# Reading a Helical Interface: Stepwise Substitutions in a Minibinder

The surface covered by this binder is mostly helical: greasy patches flanked by acidic and amide side chains, with a loop at one edge. It belongs to an HD/PDEase domain-containing protein from Listeriaceae, and the sequence shown may be one domain of it. The binder is an 86-residue minibinder. The structures and outcomes below are all computed, not measured: they are likely, but unverified, and whether any design really binds is unknown.

Target sequence: MDNQMLDKAKVYIQKKFADEKTGHDWYHIDRVYKMAVFLQSKEGGNLMLIKMAALFHDFADSKLNSDPTQAGQVMEDWFRSHGLTEDEVQNISSIIENVSFSHGKSKQAKLDVESKIVQDADRLDAIGAIGIARCFTYGGVKGRYIYNLKNMEGSSIQHFYDKLLLIKDKIQTDTARPIAHTRHEALVSFLNTLENECNIQF

Starting binder sequence: MDFEDLRGLVARLPTRREKLRLLAEGAARFLRERREALAQAERDDDPEAGAKAGSYYIRQIVQADILARQILADPNGPRRDRRLRR

Predicted complex (target, then binder):
Amino acid sequence: MDNQMLDKAKVYIQKKFADEKTGHDWYHIDRVYKMAVFLQSKEGGNLMLIKMAALFHDFADSKLNSDPTQAGQVMEDWFRSHGLTEDEVQNISSIIENVSFSHGKSKQAKLDVESKIVQDADRLDAIGAIGIARCFTYGGVKGRYIYNLKNMEGSSIQHFYDKLLLIKDKIQTDTARPIAHTRHEALVSFLNTLENECNIQF
Amino acid sequence: MDFEDLRGLVARLPTRREKLRLLAEGAARFLRERREALAQAERDDDPEAGAKAGSYYIRQIVQADILARQILADPNGPRRDRRLRR
Repeated sequence: MDNQMLDKAKVYIQKKFADEKTGHDWYHIDRVYKMAVFLQSKEGGNLMLIKMAALFHDFADSKLNSDPTQAGQVMEDWFRSHGLTEDEVQNISSIIENVSFSHGKSKQAKLDVESKIVQDADRLDAIGAIGIARCFTYGGVKGRYIYNLKNMEGSSIQHFYDKLLLIKDKIQTDTARPIAHTRHEALVSFLNTLENECNIQF
Repeated sequence: MDFEDLRGLVARLPTRREKLRLLAEGAARFLRERREALAQAERDDDPEAGAKAGSYYIRQIVQADILARQILADPNGPRRDRRLRR
């Protein structure tokens, strides 16, 4: 794997995500990529595996593909056609599987450092100011209320409590924890400000 | 006891220090209860109960944090705190 292959991967991913408007766009992938590179600089791990896994982490997402298994095969074929060895293909695919398996299920015994880095980079993009913006962008696309005092279920504000405010406790790397803390503070501060503006307790 | 109960108790206290102490004790209680509820859901192999408990208790904890921030931002709380009881 070299920088020329990496540039081709970026172009390929930019094309695949060019029309995505739900917050899973190229810019999301670019932020995760840059954060993963930063985390690697402090935590170690194989940099090229981390870069490739970050670029492709949403490639076979079931929300974006009617056949996620086929999408995964397309991704692996792309790797092979660009000169990646079978070991490299398997390593990248394993990291991506670990990132998408984010439910905290009891079967997760131990993650390698590359998986922790990419997973933390992806989690960090769901919180902080950018996470707030993404939450309401997605809510708008899905026709969600911002809040609904008669029924908060399914609202964008309920999503803060169901997912976003839990993310800092799922962070795996030491480097990401203070970043997650700062971004969590942005979520709490936003809620406080919103409650004051609306004269509501959520 | 939920956050609404805690908020009511905090509102009756006369000083910022007493309010913040009670909020810290309440938040610590919510954290312990969350940990136990999540552990029980795991023992029961009931991920839906775990998700509901997680969301419920994080709401209590975050609301306590918000109230503490509001109290800390009020430069001279005791007399103004009494007005809020009305």

In the starting model, the binder's third helix did most of the work. Binder residues I58, V62 and I66 lay against a nonpolar strip that included target residues L165, L166, V188 and L191, along with the ring of Y161. Around this strip sat polar contacts. Binder S55 hydrogen-bonded to target Q158 and D162, Q63 to Y161 and E195, and Q70 to N192. Binder R59 lay against Y161 and F202 and hydrogen-bonded to the backbone of F202. Binder R69 formed a salt bridge with E185, and R34, on the second helix, formed one with D169. One feature looked awkward: binder D65 sat near E185, a residue of like charge.

The contact residues on helix 3 recur every three or four positions, as expected when one face of a helix meets a partner. Each step below altered the template, meaning the best design so far, and was compared with it.

## Step 1: Q63N + D65S

Both substitutions fell on helix 3. Q63 hydrogen-bonded to target Y161 and E195, while D65 sat close to E185 with the same negative charge. The modeled complex suggested that Q63N + D65S greatly loosened binding to the target, so the template stayed as it was. The variant could not be placed on the target with confidence, leaving no new contacts to describe. Asparagine carries the same amide as glutamine on a shorter side chain, so it may not have reached both partners, but the pair cannot be separated.

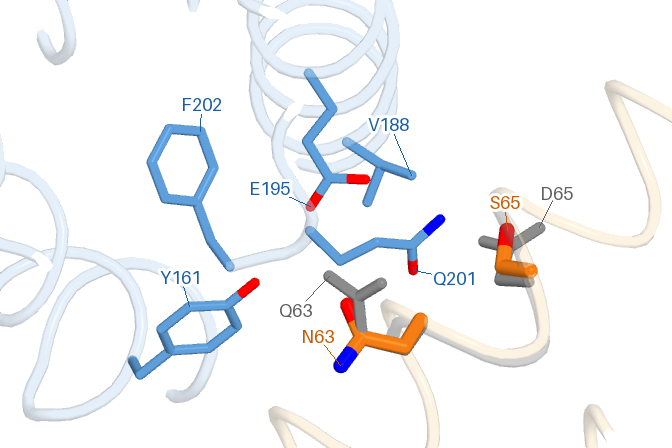
Q63N + D65S laid onto the earlier design's pose, with the old side chains gray, the new ones orange, and target residues Y161, V188, E195, Q201 and F202 blue. Throughout, dashed lines are the polar contacts of just the one model drawn; the text counts only contacts that most of the models share.

## Step 2: R7Q + S55G

R7, on helix 1, only grazed target Q201. S55, on helix 3, hydrogen-bonded to Q158 and D162. Predicted status of R7Q + S55G: affinity diminished versus the template, which was kept. Q7 did form a hydrogen bond to Q201, but G55 kept only a slight touch on L166. The binder also shifted, and I58 lost its contact with Y161 and I66 its contact with L191. Glycine has no side chain with which to replace the serine's hydrogen bonds, a likely part of the loss.

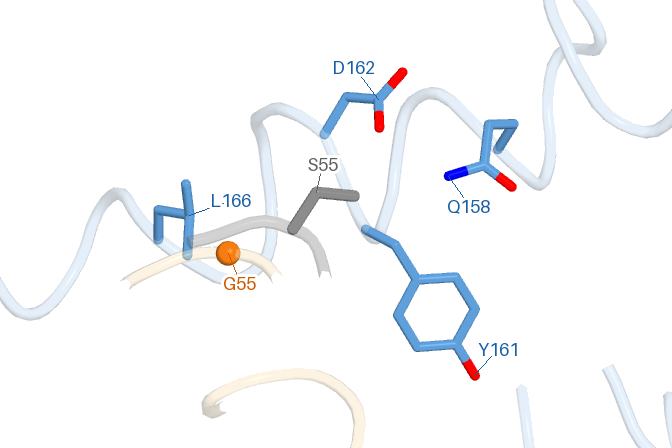
S55G beside target residues Q158, Y161, D162 and L166.

## Step 3: E4Q + Q70R

E4, on helix 1, had no steady contact with the target. Q70, near the end of helix 3, hydrogen-bonded to N192. Relative to the template, E4Q + Q70R was predicted to strengthen the association with the target, and both substitutions were carried forward. Q4 now lightly touched Q201. R70 kept the bond to N192, added one to N196 and formed a salt bridge with E195. A positive charge beside an acidic residue is a plausible source of the gain, although E4Q was not tested apart from it.

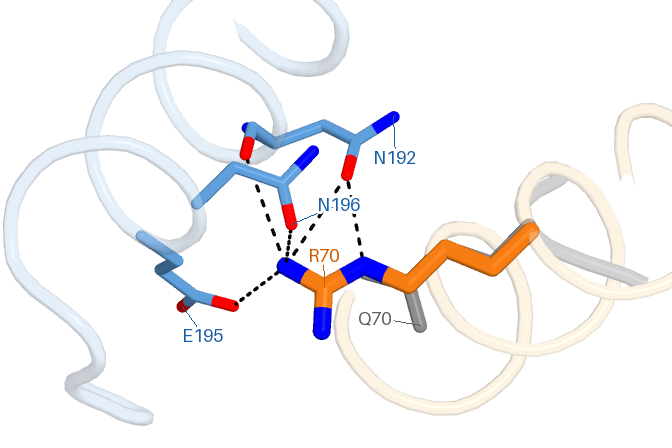
Q70R beside target residues N192, E195 and N196.

## Step 4: R7K + G54A

In the new template R7 hydrogen-bonded to target Q201, and G54, on helix 3, just reached L166. The R7K + G54A variant showed better predicted binding and became the template. K7 kept the hydrogen bond to Q201, while A54 now rested against L166. The added methyl group probably gave that leucine a small nonpolar partner, though the two substitutions arrived together.

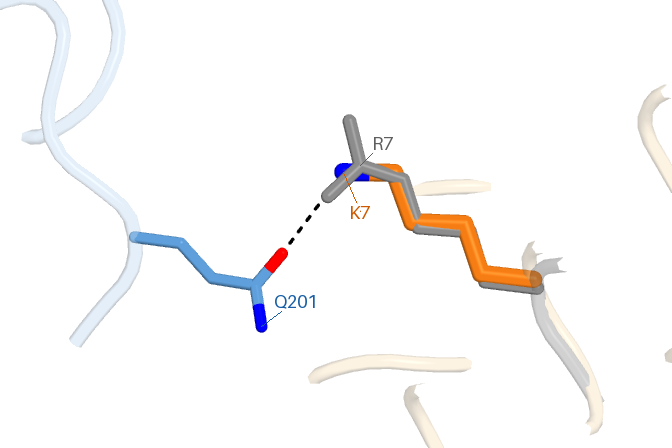
R7K beside target residue Q201.

## Step 5: L31E + K52E + R83L

L31 lies on helix 2, K52 on helix 3 and R83 in a loop near the end of the chain. None had a steady contact with the target. Per the model, binding after L31E + K52E + R83L moved neither up nor down to any clear degree, and the template was retained. The new side chains made no steady contacts either. Even changes of charge seem to matter little this far from the interface.

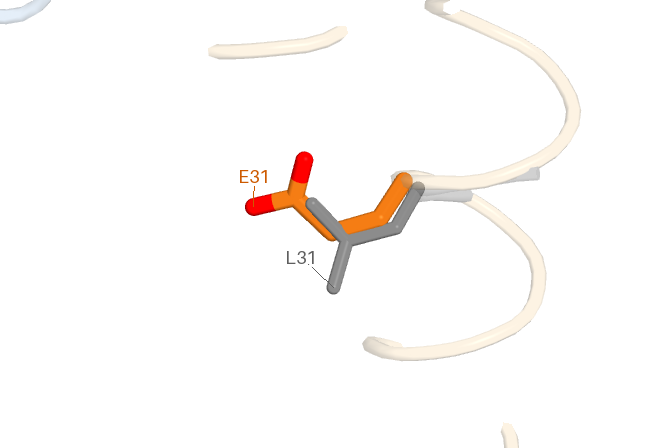
L31E, with no target residue close enough to be drawn.

## Step 6: F3T + S55F + R69Q

Here F3 lay against target Q201, S55 hydrogen-bonded to Q158 and D162, and R69 combined a salt bridge to E185 with contact against V188. The modeled complex suggested that F3T + S55F + R69Q loosened binding to the target by a large margin, so none was kept. The model did not settle on a reliable arrangement, and the new contacts are unknown. Glutamine is uncharged and could not have replaced the salt bridge to E185, but three changes at once leave the blame shared.

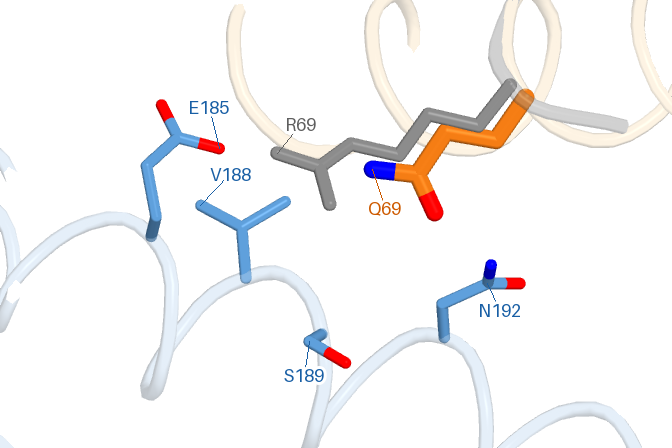
R69Q laid onto the earlier design's pose, beside target residues E185, V188, S189 and N192.

## Step 7: E42V + S55E + I66Y

E42, on helix 2, formed a salt bridge with target K107 in the template. S55 held its hydrogen bonds to Q158 and D162, and I66 sat against L191 and N192. Predicted status of E42V + S55E + I66Y: affinity strongly diminished versus the template, which was kept. No trustworthy docking emerged. One likely difficulty is that S55E brought a negative charge toward the acidic D162, though the other two changes may have contributed.

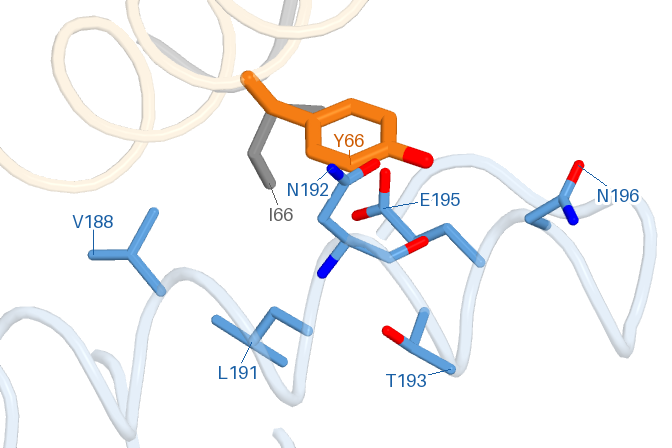
I66Y laid onto the earlier design's pose, beside target residues V188, L191, N192, T193, E195 and N196.

## Step 8: F3W + R59N + R70L

F3 lay against target Q201. R59 touched Y161 and hydrogen-bonded to Q158 and to the backbone of F202. R70 hydrogen-bonded to N192, both side chain and backbone, and paired with E195. Relative to the template, F3W + R59N + R70L was predicted to weaken the association with the target severely, and it was dropped. The position of the variant remained uncertain. Leucine can neither pair with E195 nor hydrogen-bond through its side chain, which may account for part of the loss.

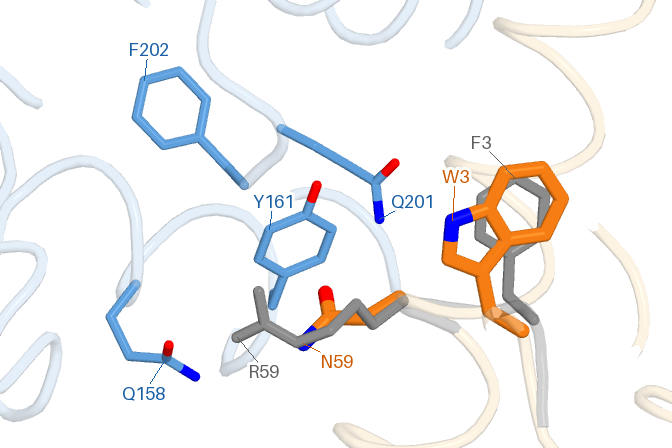
F3W and R59N laid onto the earlier design's pose, beside target residues Q158, Y161, Q201 and F202.

## Step 9: R34N + A54L + R69D

R34 formed a salt bridge with target D169, A54 rested against L166, and R69 paired with E185 while touching V188. The R34N + A54L + R69D variant showed far poorer predicted binding, and the template stood. Again, no dependable pose was found. R69D would have replaced an attraction to E185 with a repulsion, a likely but not isolated cause.

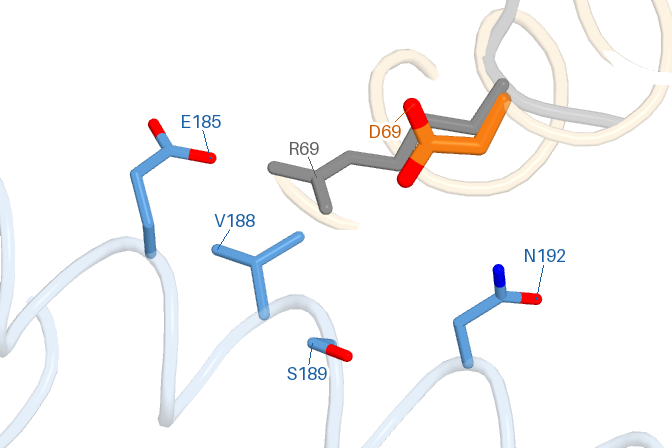
R69D laid onto the earlier design's pose, beside target residues E185, V188, S189 and N192.

## Step 10: Q4V + R34Q + R69M

By now Q4 hydrogen-bonded to target Q201. R34 still paired with D169, and R69 with E185. Per the model, binding after Q4V + R34Q + R69M moved sharply downward, so the template was unchanged. The complex could not be modeled with confidence. Methionine may cover V188, but it has no charge to offer E185, which perhaps explains some of the decline.

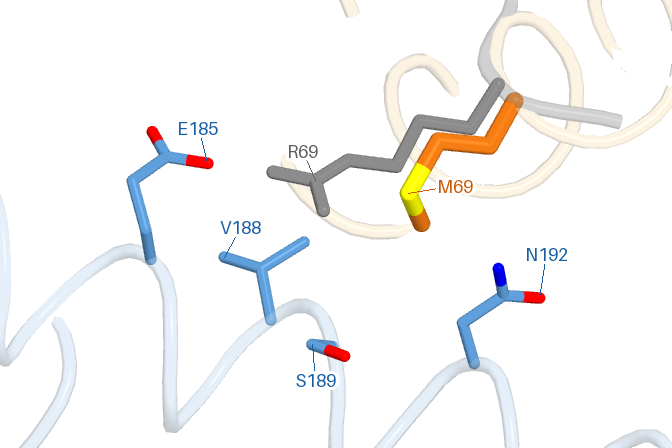
R69M laid onto the earlier design's pose, beside target residues E185, V188, S189 and N192.

## Step 11: E42D + R59K + I61P

E42 formed its salt bridge with target K107. R59 touched Y161 and hydrogen-bonded to Q158 and the backbone of F202. I61, within helix 3, had no steady target contact. The modeled complex suggested that E42D + R59K + I61P loosened binding to the target greatly, and all three were discarded. D42 lost K107, while K59 kept Q158 and Y161 but not F202. P61 touched nothing, yet A54, S55 and V62 each lost a contact, with L166, Q158 and V188 respectively. Proline tends to disrupt helices, which could explain losses spread along helix 3.

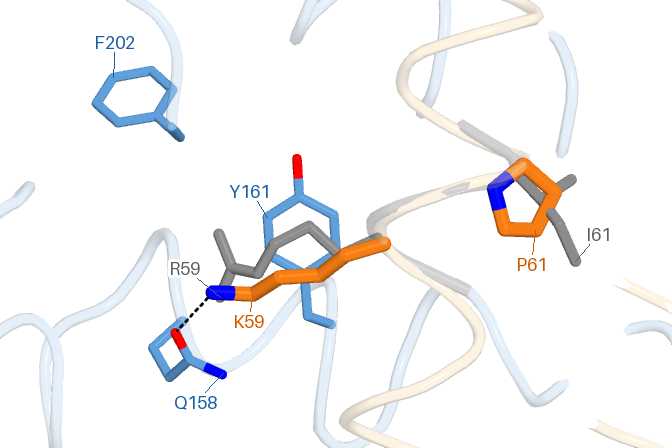
R59K and I61P beside target residues Q158, Y161 and F202.

## Step 12: K52E + R83L

This step repeated two substitutions from Step 5 without L31E. Neither K52 nor R83 had a steady contact with the target. Predicted status of K52E + R83L: affinity essentially retained from the template, which was kept. E52 and L83 made no steady contacts, in keeping with their distance from the interface.

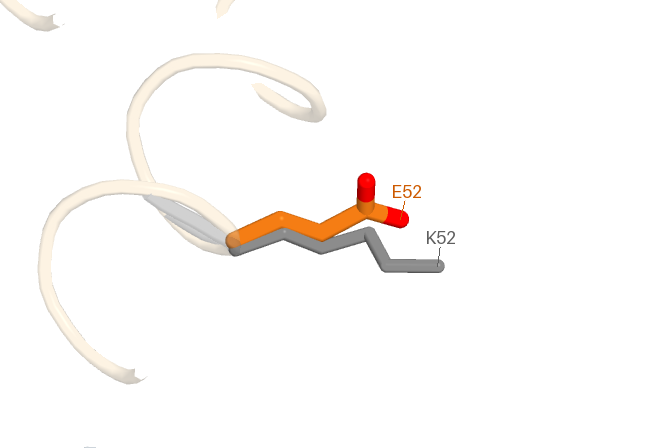
K52E, with no target residue close enough to be drawn.

## Step 13: V62L + Q63G

V62 sat against target Y161, L165 and V188. Its neighbor Q63 hydrogen-bonded to Y161 and E195 and also lay against Q201. Relative to the template, V62L + Q63G was predicted to weaken the association with the target by a wide margin, so it was not adopted. L62 kept Y161 and V188 but lost L165, and G63 had no steady contact. Elsewhere, F3 lost Q201 and S55 lost its bond to Q158. Removing the glutamine's amide probably cost its hydrogen bonds, though V62L may have added to the damage.

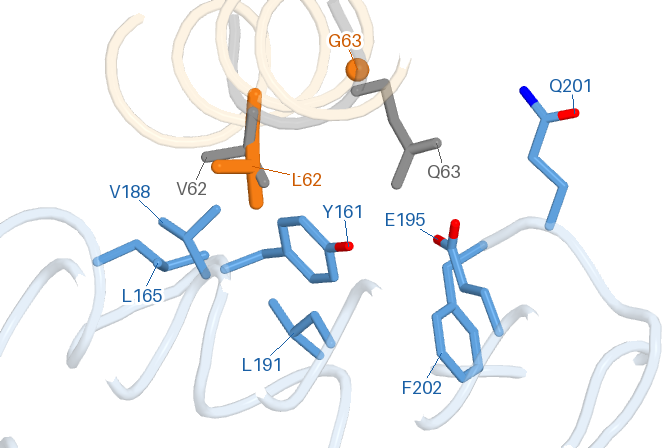
V62L and Q63G beside target residues Y161, L165, V188, L191, E195, Q201 and F202.

## Step 14: E42F + A54L

E42 formed a salt bridge with target K107, and A54 rested against L166. The E42F + A54L variant showed much poorer predicted binding, and the template remained. No pose could be trusted. Leucine is nonpolar like alanine but considerably larger, so it may have been too bulky beside L166; E42F also removed a charge facing K107.

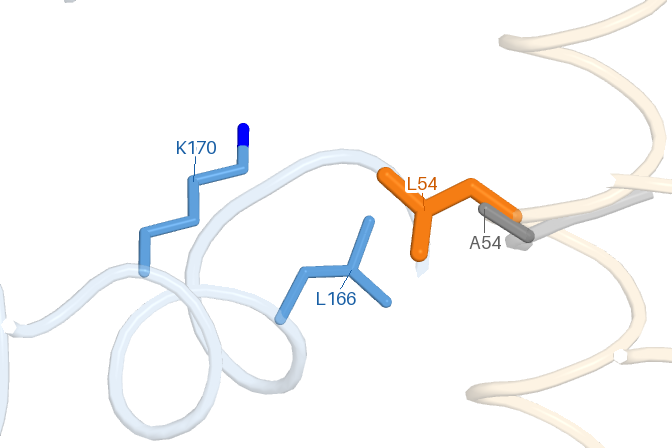
A54L laid onto the earlier design's pose, beside target residues L166 and K170.

## Step 15: Q63E + R70H

Q63 hydrogen-bonded to target Y161 and E195 and touched Q201. R70 hydrogen-bonded to N192 and formed a salt bridge with E195. Per the model, binding after Q63E + R70H moved far downward, and neither was kept. The variant's placement was too uncertain to read. Q63E would have set a negative charge near E195, a plausible source of repulsion, but R70H changed the same neighborhood.

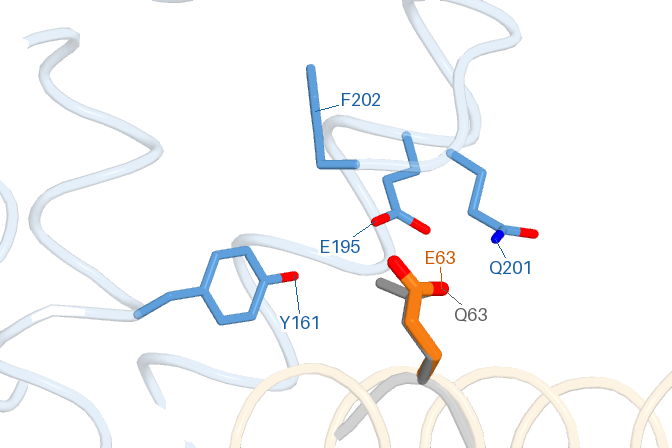
Q63E laid onto the earlier design's pose, beside target residues Y161, E195, Q201 and F202.

## Step 16: K19R + L31E + R34Q

All three positions lie on helix 2. K19 and L31 had no steady target contacts, while R34 formed its salt bridge with D169. The modeled complex suggested that K19R + L31E + R34Q tightened binding to the target, and all three joined the template. R19 and E31 still made no steady contact, and Q34 only brushed L166. E42 now lay against K107. The contacts do not clearly explain a gain that came with the loss of a salt bridge.

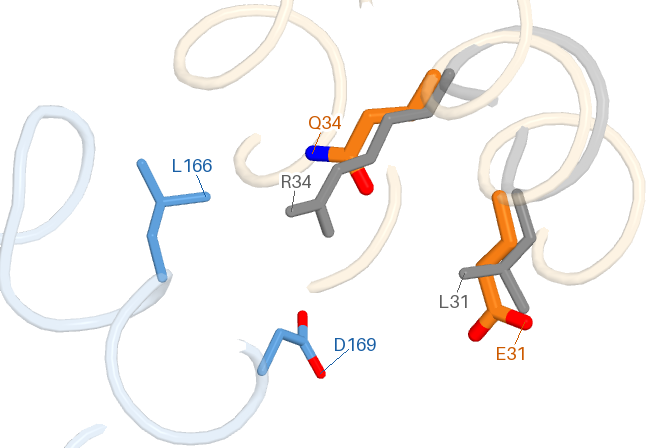
L31E and R34Q beside target residues L166 and D169.

## Step 17: F3Y + Q4M + R69L

F3 lay against target Q201, Q4 hydrogen-bonded to the same residue, and R69 paired with E185 and touched V188. Predicted status of F3Y + Q4M + R69L: affinity diminished versus the template, which therefore stood. Y3 and M4 each made only faint contact with Q201, and L69 only faint contact with V188 and N192. Leucine's lack of charge cost the salt bridge to E185, probably part of the decline.

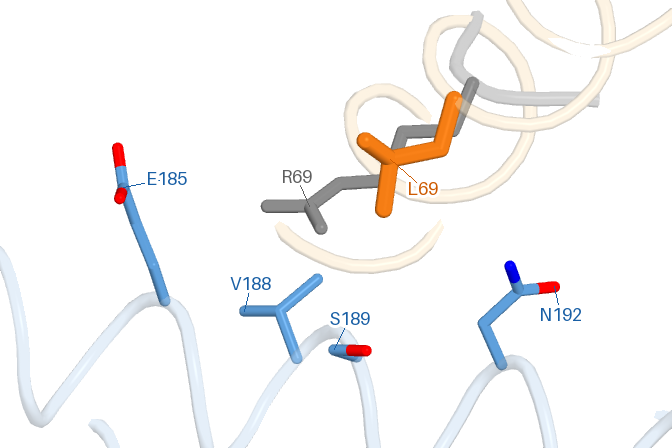
R69L beside target residues E185, V188, S189 and N192.

## The final design

The best design was the template from Step 16. It carried E4Q, R7K, K19R, L31E, R34Q, G54A and Q70R, and was predicted to bind far better than the start.

Final binder sequence: MDFQDLKGLVARLPTRRERLRLLAEGAARFEREQREALAQAERDDDPEAGAKAASYYIRQIVQADILARRILADPNGPRRDRRLRR

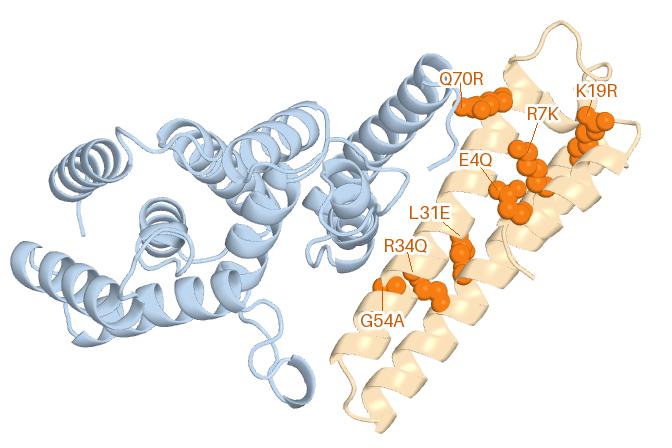
The whole final complex, with the target pale blue, the binder pale orange, and the side chains that differ from the start shown as orange spheres.

## What this target wants from a binder

The predictions favor a helix whose nonpolar face, here I58, V62 and I66, covers target Y161, L165, L166, V188 and L191. Conservative size matters less clearly: V62L and I66Y both appeared in weaker variants, but never alone. Beside L166, the small A54 was favored, while both combinations containing leucine there fared far worse.

Around that strip, the predictions favor matched polar groups. Position 69 wants a positive charge for E185: glutamine, aspartate, methionine and leucine all appeared in weaker combinations. Position 70 likewise favors arginine, which can serve both N192 and E195. Position 63 favors glutamine; a shorter, absent or acidic side chain accompanied large predicted losses. Serine suited position 55, near Q158 and D162, better than the combinations carrying glycine, phenylalanine or glutamate. Arginine at position 59 served Q158, Y161 and the backbone of F202, and neither asparagine nor lysine appeared in a successful combination.

At the edges, F3 and Q4 suited Q201, and E42 suited K107, though their replacements were always tested in company. The salt bridge from R34 to D169 seemed dispensable, at least alongside K19R and L31E. Positions 52 and 83, far from the target, tolerated change.

What the predictions advise against is acidic side chains facing E185, E195 or D162, loss of the arginine charges at 69 and 70, extra bulk at 54, and proline within the contact helix. D65 remains an open question, because its only replacement was tested together with Q63N.